# Mutational analysis of a minibinder against a metal-dependent hydrolase

The target is a metal-dependent hydrolase from a Chloroflexota bacterium.

Target sequence: MKLLPHTALSTAAGGLVWAITGEPASVPIAIAAGVLPDVDHLVDYYVKYVRRDGRFQFLLLHGWEYLLAGLIAYVFFLQEPWLLAAVAGYATQIAGDQLSHDRARWNTYLVTARAINGFRAPRHGGWGSGRAYQSLVESVPFGREALTRWFERRLPEE

Starting binder sequence: QLLRRRRRRRHHHHHHHHSPAERRRQRKYQLKVLKIYKFLIKILKKELKNFIRENKHDDSPETKFDIKVAKIALKIADLLLKKIEKKIAA

Modelled complex:
């Protein structure tokens, strides 16, 4: 899912938590929890296009395990509005990614599954890294063609 | 000082009434937060409209899903702005 839909869903989730709990901080907390995990792409871009390892798929902050841990923490340990907001915001991130990517498999967003595979994308799963830069290029307001040429000269081997 | 606060809680139930000065500070803070949220949600709406316009001709399933999400988010943003305006007017 592209960044703007992620931000919008996280804002909506924070608004709902605000409506339920009365805590206005729920909005920025949900946005942070739903959007900031995408910074983990920086590691993947470096490895894929500078180190030229095209099958590397780290995405350490993308995992259903974190959502489950947050839910357990909220239900059993700390029933605070800020934690509910963080859980709701992160749920929009992970569910949005799982549902929006037609190449996503049931285990794509399991950190443990990626770790067992040494953070290597499946050869036949279509999650090879060769053109991952395209979503970044589509997000920039200018310099799109120059950025595309920079990445295309650095395409990793599969 | 702590003993006096504990005794008052036992005798006067759950909610401690705030002084007029405390209520004015809380209202001032609430208004600041509401105005910031109003401004940011208005920016978000503008960007969502631009996103839909820029991507409406892309037939990929992923882009079509993202446009549906953006349209729903616009409706929710309108509802949030209505609630924010009511809270500011109160």
């Amino acid at each position: 899912m592209k960044l703007l839909p992620h931000t919008a869903l996280s804002t909506a989730a924070g608004g709902l938590v605000w409506a339920i709990t009365g805590e206005p901080a729920s909005v920025p907390i949900a946005i942070a929890a739903g959007v900031l995990p995408d910074v983990d792409h920086l590691v993947d871009y470096y490895v894929k296009y500078v180190r030229r390892d095209g099958r590397f798929q780290f995405l350490l902050l993308h995992g259903w395990e974190y959502l489950l841990a947050g839910l357990i923490a909220y239900v059993f340990f700390l029933q605070e509005p800020w934690l509910l907001a963080a859980v709701a915001g992160y749920a929009t991130q992970i569910a949005g990614d799982q549902l929006s990517h037609d190449r996503a498999r049931w285990n794509t967003y399991l950190v443990t599954a990626r770790a067992i595979n040494g953070f290597r994308a499946p050869r036949h799963g279509g999650w090879g890294s060769g053109r991952a830069y395209q979503s970044l290029v589509e997000s920039v307001p200018f310099g799109r063609e120059a950025l595309t040429r920079w990445f295309e000269r650095r395409l990793p081997e599969e | 000082q702590l003993l006096r606060r504990r005794r008052r809680r036992r005798h006067h139930h759950h909610h401690h009434h705030h002084s007029p000065a405390e209520r004015r500070r809380q209202r001032k803070y609430q208004l600041k937060v509401l105005k910031i949220y109003k401004f940011l949600i208005k920016i978000l709406k503008k960007e969502l409209k631009n996103f839909i316009r820029e991507n409406k001709h892309d037939d990929s399933p992923e882009t079509k899903f993202d446009i549906k999400v953006a349209k729903i988010a616009l409706k929710i943003a309108d509802l949030l702005l209505k609630k924010i305006e009511k809270k500011i007017a109160a």

All structures and outcomes reflect a computational model's view of the interface, and none is a laboratory measurement.

Step 1. Introducing A70S into the binder increases its predicted affinity for the target. Ala70, in the binder's third helix, has no steady target contact, and serine only grazes target Pro5. The added hydroxyl makes no evident hydrogen bond to the target, so the contacts do little to explain the gain. Ser70 enters the working design.

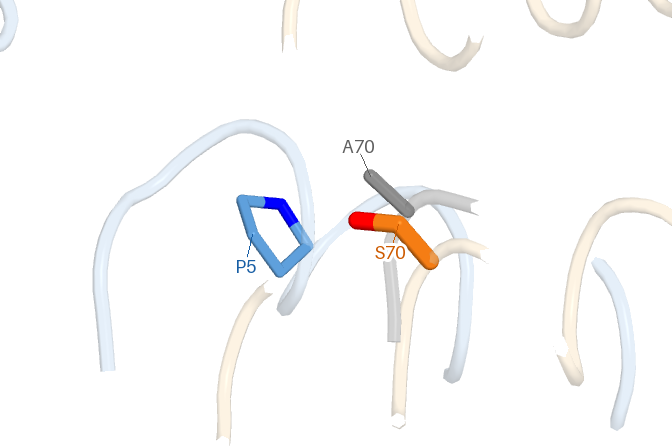
A70S beside target Pro5, with the old side chain in gray, the new one in orange and target residues in blue. Dashes in these pictures mark polar contacts in a single prediction; the text goes by what most predictions agree on, which may be fewer bonds.

Step 2. The D66E change hurts predicted binding. In helix 3, binder Asp66 packs against target Met1 and Pro5 and hydrogen-bonds to the backbone of Lys2. Glutamate keeps these contacts and adds packing and a salt bridge with Lys2, while binder Glu62 reaches target Ser100. However, binder Val69 loses its packing on Met1 and Pro5. The longer side chain may disturb this nonpolar cluster at a cost the salt bridge cannot repay. Asp66 stays.

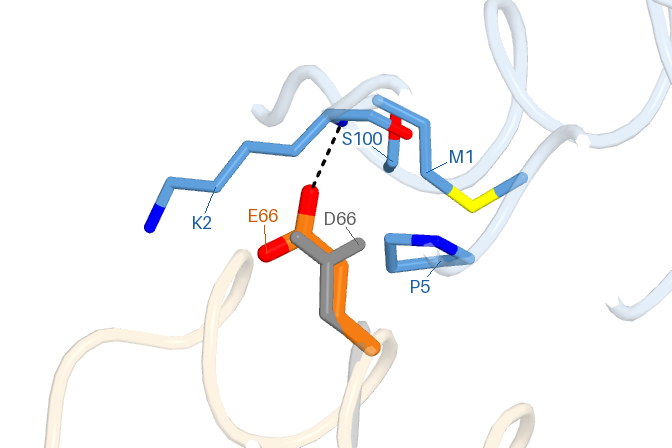
D66E with target Met1, Lys2, Pro5 and Ser100.

Step 3. If L34V goes ahead, the working design is expected to remain the better binder. Both side chains pack against target Trp18 from helix 2, and the mutant even adds a contact between binder Tyr37 and target Pro28. No lost contact accounts for the decline. Valine is shorter and less favorable in a helix, so it may cover the indole ring less well or weaken the local structure. Leu34 is retained.

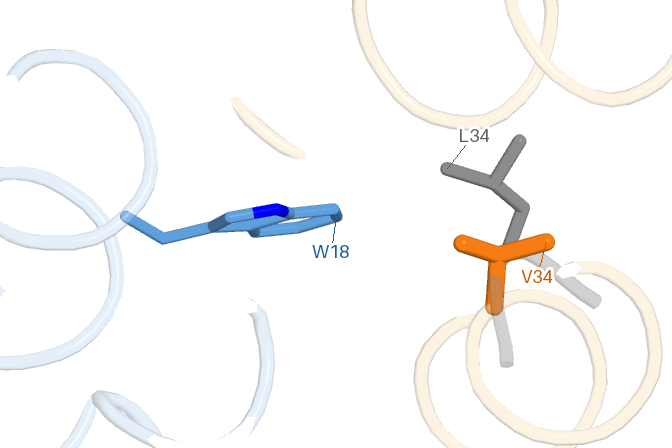
L34V beside target Trp18.

Step 4. The K87E mutation is classed as affinity-enhancing in the prediction. Binder Lys87, near the end of helix 3, has no steady target contact in the working design, and glutamate only brushes target Trp18. One turn away, binder Lys83 now packs on that tryptophan. An acidic residue may ease repulsion in this lysine-rich stretch and help position Lys83, which would make the benefit indirect. Glu87 is carried forward.

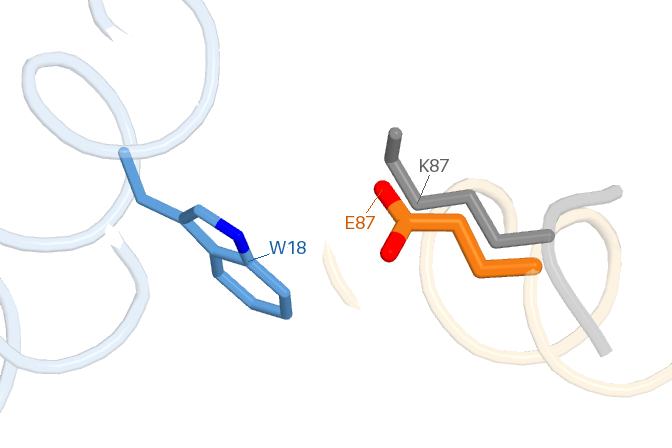
K87E beside target Trp18.

Step 5. The computed outcome of K28A, L40Y and A77L together is improved engagement of the target. Binder position 28 has no steady target contact before or after. In helix 2, Leu40 also has none, but Tyr40 hydrogen-bonds to target Thr11 and packs on Thr11 and Ile31. In helix 3, Leu77 packs on Thr11, which Ala77 does not reach. Binder Leu80 gains contact with target Trp18, while binder Val69 loses target Pro5. Larger side chains plausibly fill unused space around Thr11, whose methyl and hydroxyl groups suit both packing and hydrogen bonding, but no single mutation can be credited. All three join the working design.

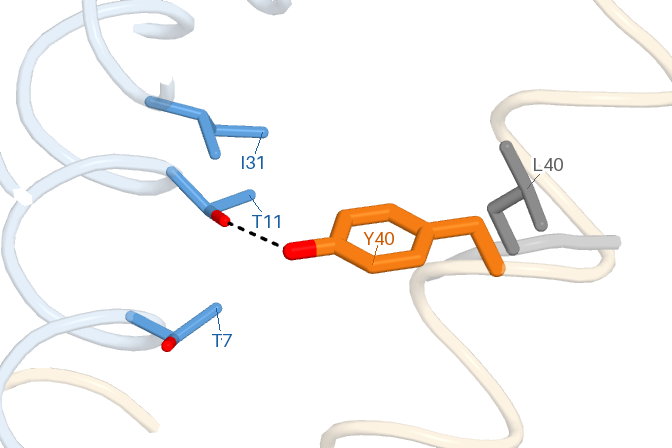
L40Y with target Thr7, Thr11 and Ile31.

Step 6. With L77Q in place, the binder roughly matches the working design in predicted affinity. Glutamine gives up the leucine's packing on target Thr11 and hydrogen-bonds to the backbone of target Ala8. The two interactions may be of similar value, or neither may contribute much. Leu77 remains.

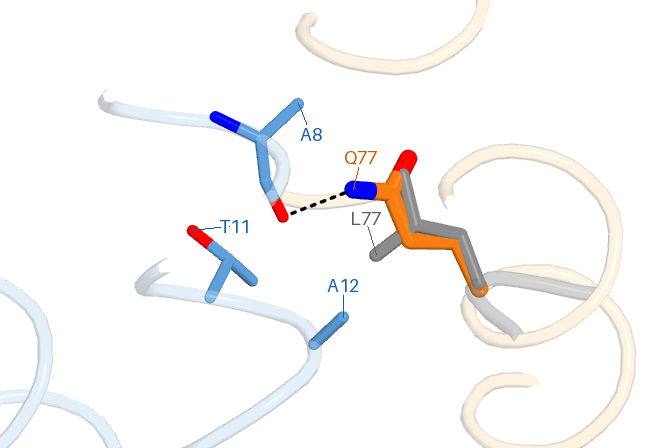
L77Q with target Ala8, Thr11 and Ala12.

Step 7. Introducing N55Y, P61H and F65V leaves predicted affinity about the same. At the end of helix 2, Tyr55 packs on target Lys2, which Asn55 only grazes. In helix 3, His61 keeps the proline's contact with target Asp102 and adds a hydrogen bond to the backbone of Leu99. Val65 keeps the phenylalanine's packing on target Leu99 and Ser100 but loses Met1. Binder Asp66 also gains a salt bridge with Lys2. Gains and losses may cancel, although their separate effects are unresolved. None of the three mutations is kept.

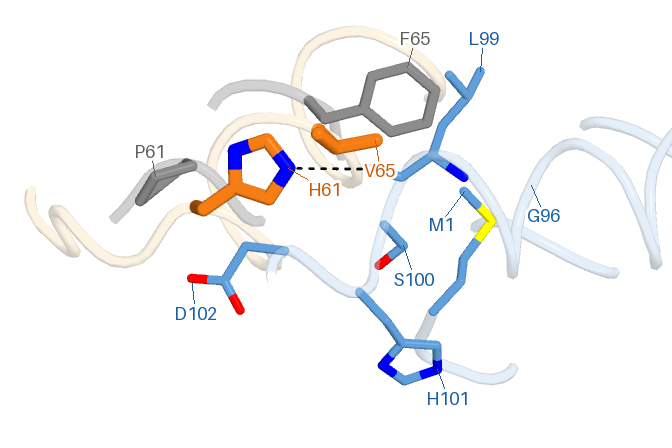
F65V and P61H with target Met1, Leu99, Ser100, His101 and Asp102.

Step 8. The K83M change is essentially neutral for modelled binding. Lysine and methionine both pack on target Trp18 and Ala19 from helix 3. This suggests that the contact relies on the lysine's hydrocarbon stem, which methionine can mimic, more than on its charge. The working design keeps Lys83.

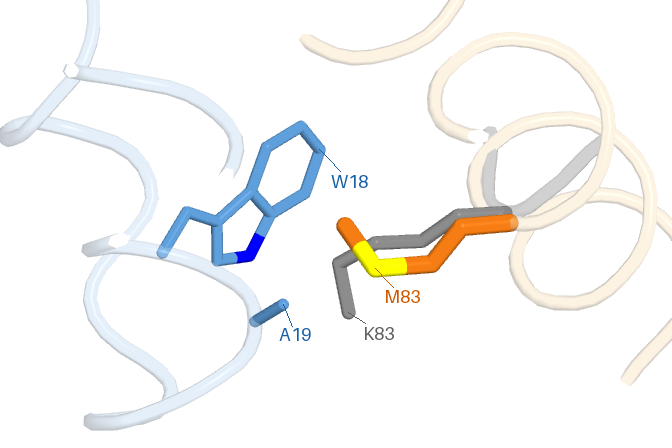
K83M with target Trp18 and Ala19.

Step 9. If V69W goes ahead, the binder is expected to perform about as well as the working design. Val69, in helix 3, packs on target Met1 and Leu9, whereas tryptophan contacts only Leu9. The large ring is apparently accommodated but finds no additional partner. Val69 is retained.

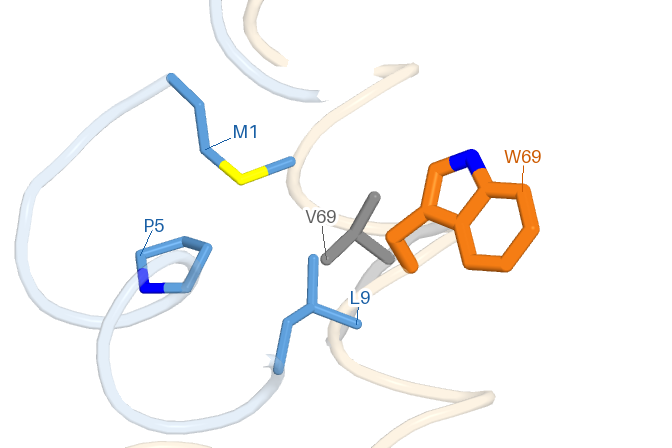
V69W with target Met1, Pro5 and Leu9.

Step 10. The prediction classes E62S as approximately affinity-neutral. Early in helix 3, binder Glu62 packs on and hydrogen-bonds to His101 in a target loop. The shorter serine loses both interactions and only skims target Ser100, while binder Asp66 gains a hydrogen bond to Ser100. Either the new bond compensates or the His101 contact is worth little. Glu62 stays.

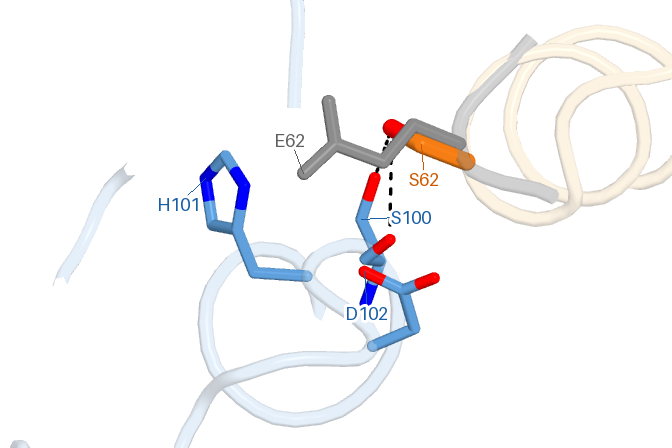
E62S with target Ser100, His101 and Asp102.

Step 11. The computed outcome of E47A is no appreciable change in target engagement. Binder Glu47, in helix 2, packs on target Leu4, and alanine does too. Leucine's side chain offers nothing for a carboxylate to pair with, so the carbon nearest the backbone may supply the useful contact. The mutation is not adopted.

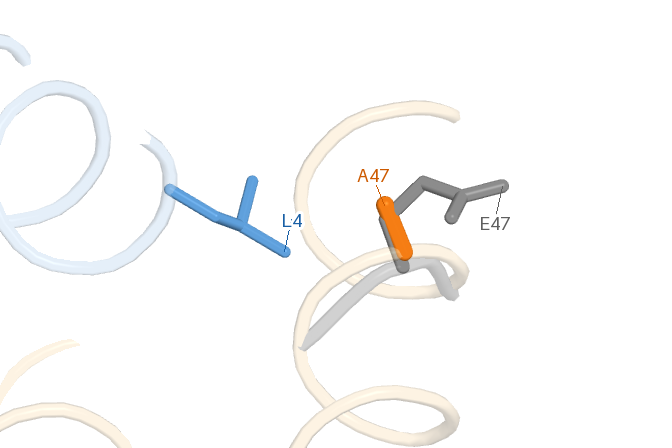
E47A beside target Leu4.

Step 12. With L77I in place, the binder is predicted to be about level with the working design. Packing from this helix 3 position shifts from target Thr11 to Ala8. Together with the glutamine result, this suggests that the site tolerates several medium-sized side chains and does not depend on touching Thr11. Leu77 is kept.

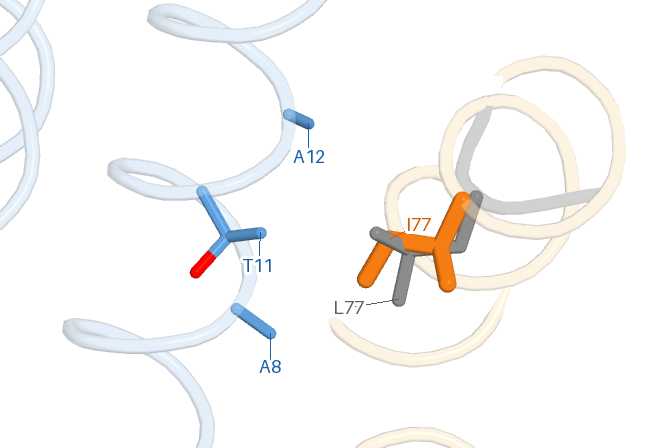
L77I with target Ala8, Thr11 and Ala12.

Step 13. Introducing E47D into the binder leaves its predicted affinity largely unchanged. Aspartate still packs on target Leu4. Elsewhere, binder Val69 regains target Pro5 and binder Leu80 loses target Trp18. As with alanine, side-chain length at position 47 seems to matter little. Glu47 remains.

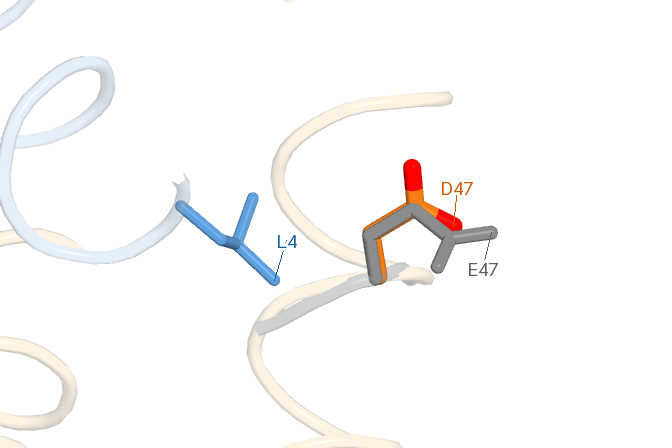
E47D beside target Leu4.

Step 14. The combined L34T, A73F and E87Y change hurts predicted binding severely. Thr34 still packs on target Trp18, while Tyr87 loses the glutamate's slight contact with it. In the middle of helix 3, Phe73 extends the alanine's contact with target Ala8 to Leu9 and Ala12. Binder Asp66 gains a hydrogen bond to target Ser100, but binder Ile76 loses target Ala12 and Leu16, and binder Leu77 loses target Thr11.

The phenyl ring may wedge the binder and target helices apart. However, threonine is short and β-branched like the unfavorable valine at position 34, and Tyr87 removes the favorable glutamate, so any of the three could contribute. All are discarded.

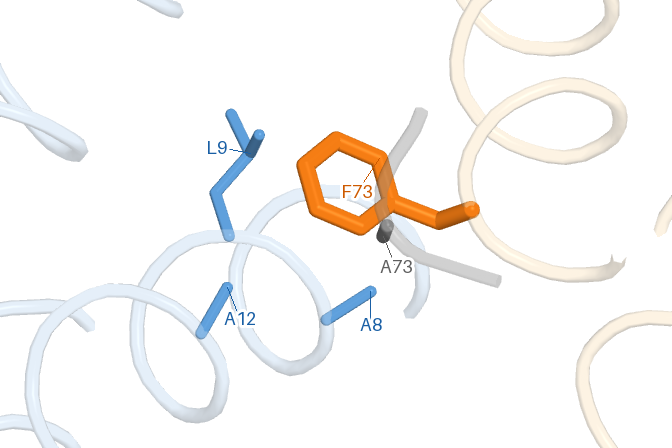
A73F with target Ala8, Leu9 and Ala12.

Step 15. If A73V goes ahead, the binder is expected to roughly match the working design. Like phenylalanine, valine extends packing from target Ala8 to Leu9 and Ala12, but here binder Ile76 keeps its contacts. Binder Leu77 loses target Thr11 and binder Leu80 loses target Trp18. Extra bulk at position 73 thus appears to trade against packing farther along the helix. Ala73 stays.

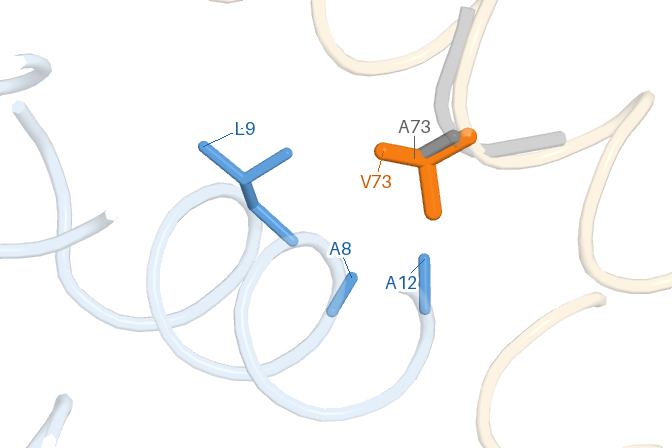
A73V with target Ala8, Leu9 and Ala12.

The best design overall is the one from step 5, carrying K28A, L40Y, A70S, A77L and K87E. It is predicted to bind far better than the starting design, and its interface is modelled with confidence.

Final binder sequence: QLLRRRRRRRHHHHHHHHSPAERRRQRAYQLKVLKIYKFYIKILKKELKNFIRENKHDDSPETKFDIKVSKIALKILDLLLKKIEKEIAA

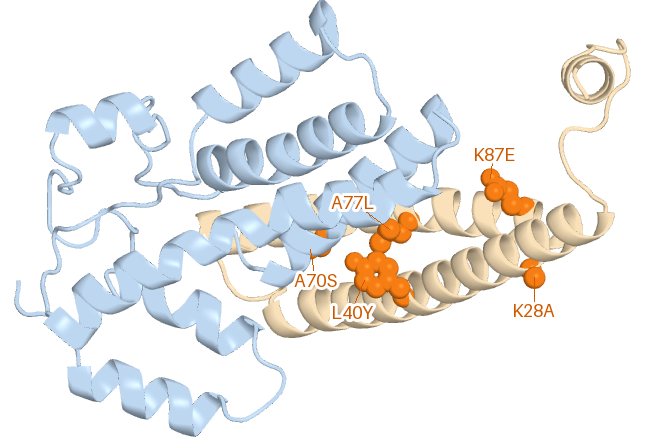
The final complex, with the target in pale blue, the binder in pale orange and side chains that differ from the start as orange spheres.

The predictions favor two binder helices laid along the target's largely nonpolar N-terminal helix. Target Trp18 is covered by binder Leu34, Tyr37, Leu80, Lys83 and Ile84, with leucine preferred to valine at 34, a long hydrocarbon stem sufficient at 83 and glutamate preferred to lysine nearby at 87. Tyr37 also packs on target Pro24, Val27 and Pro28 and hydrogen-bonds to the Pro24 backbone. In the middle, binder Tyr40 offers a ring and a hydroxyl to target Thr11, while binder Leu44, Leu48, Ala73, Ile76 and Leu77 provide aliphatic packing from target Leu4 to Leu16. At the far end, binder Phe51, Phe65 and Val69 surround the target's first residues, and the short Asp66 bonds to the Lys2 backbone, with serine favored over alanine at binder position 70. Many of these contacts, including those of Tyr37, are not tested by mutation.

Binder positions 47, 62, 69, 77 and 83 tolerate the replacements tried, without predicted gain. The predictions argue against lengthening Asp66 or shortening Leu34 and, less certainly, against a bulky ring at position 73. They favor filling open space while preserving neighboring packing, since an extra salt bridge or hydrogen bond does not by itself ensure higher computed affinity.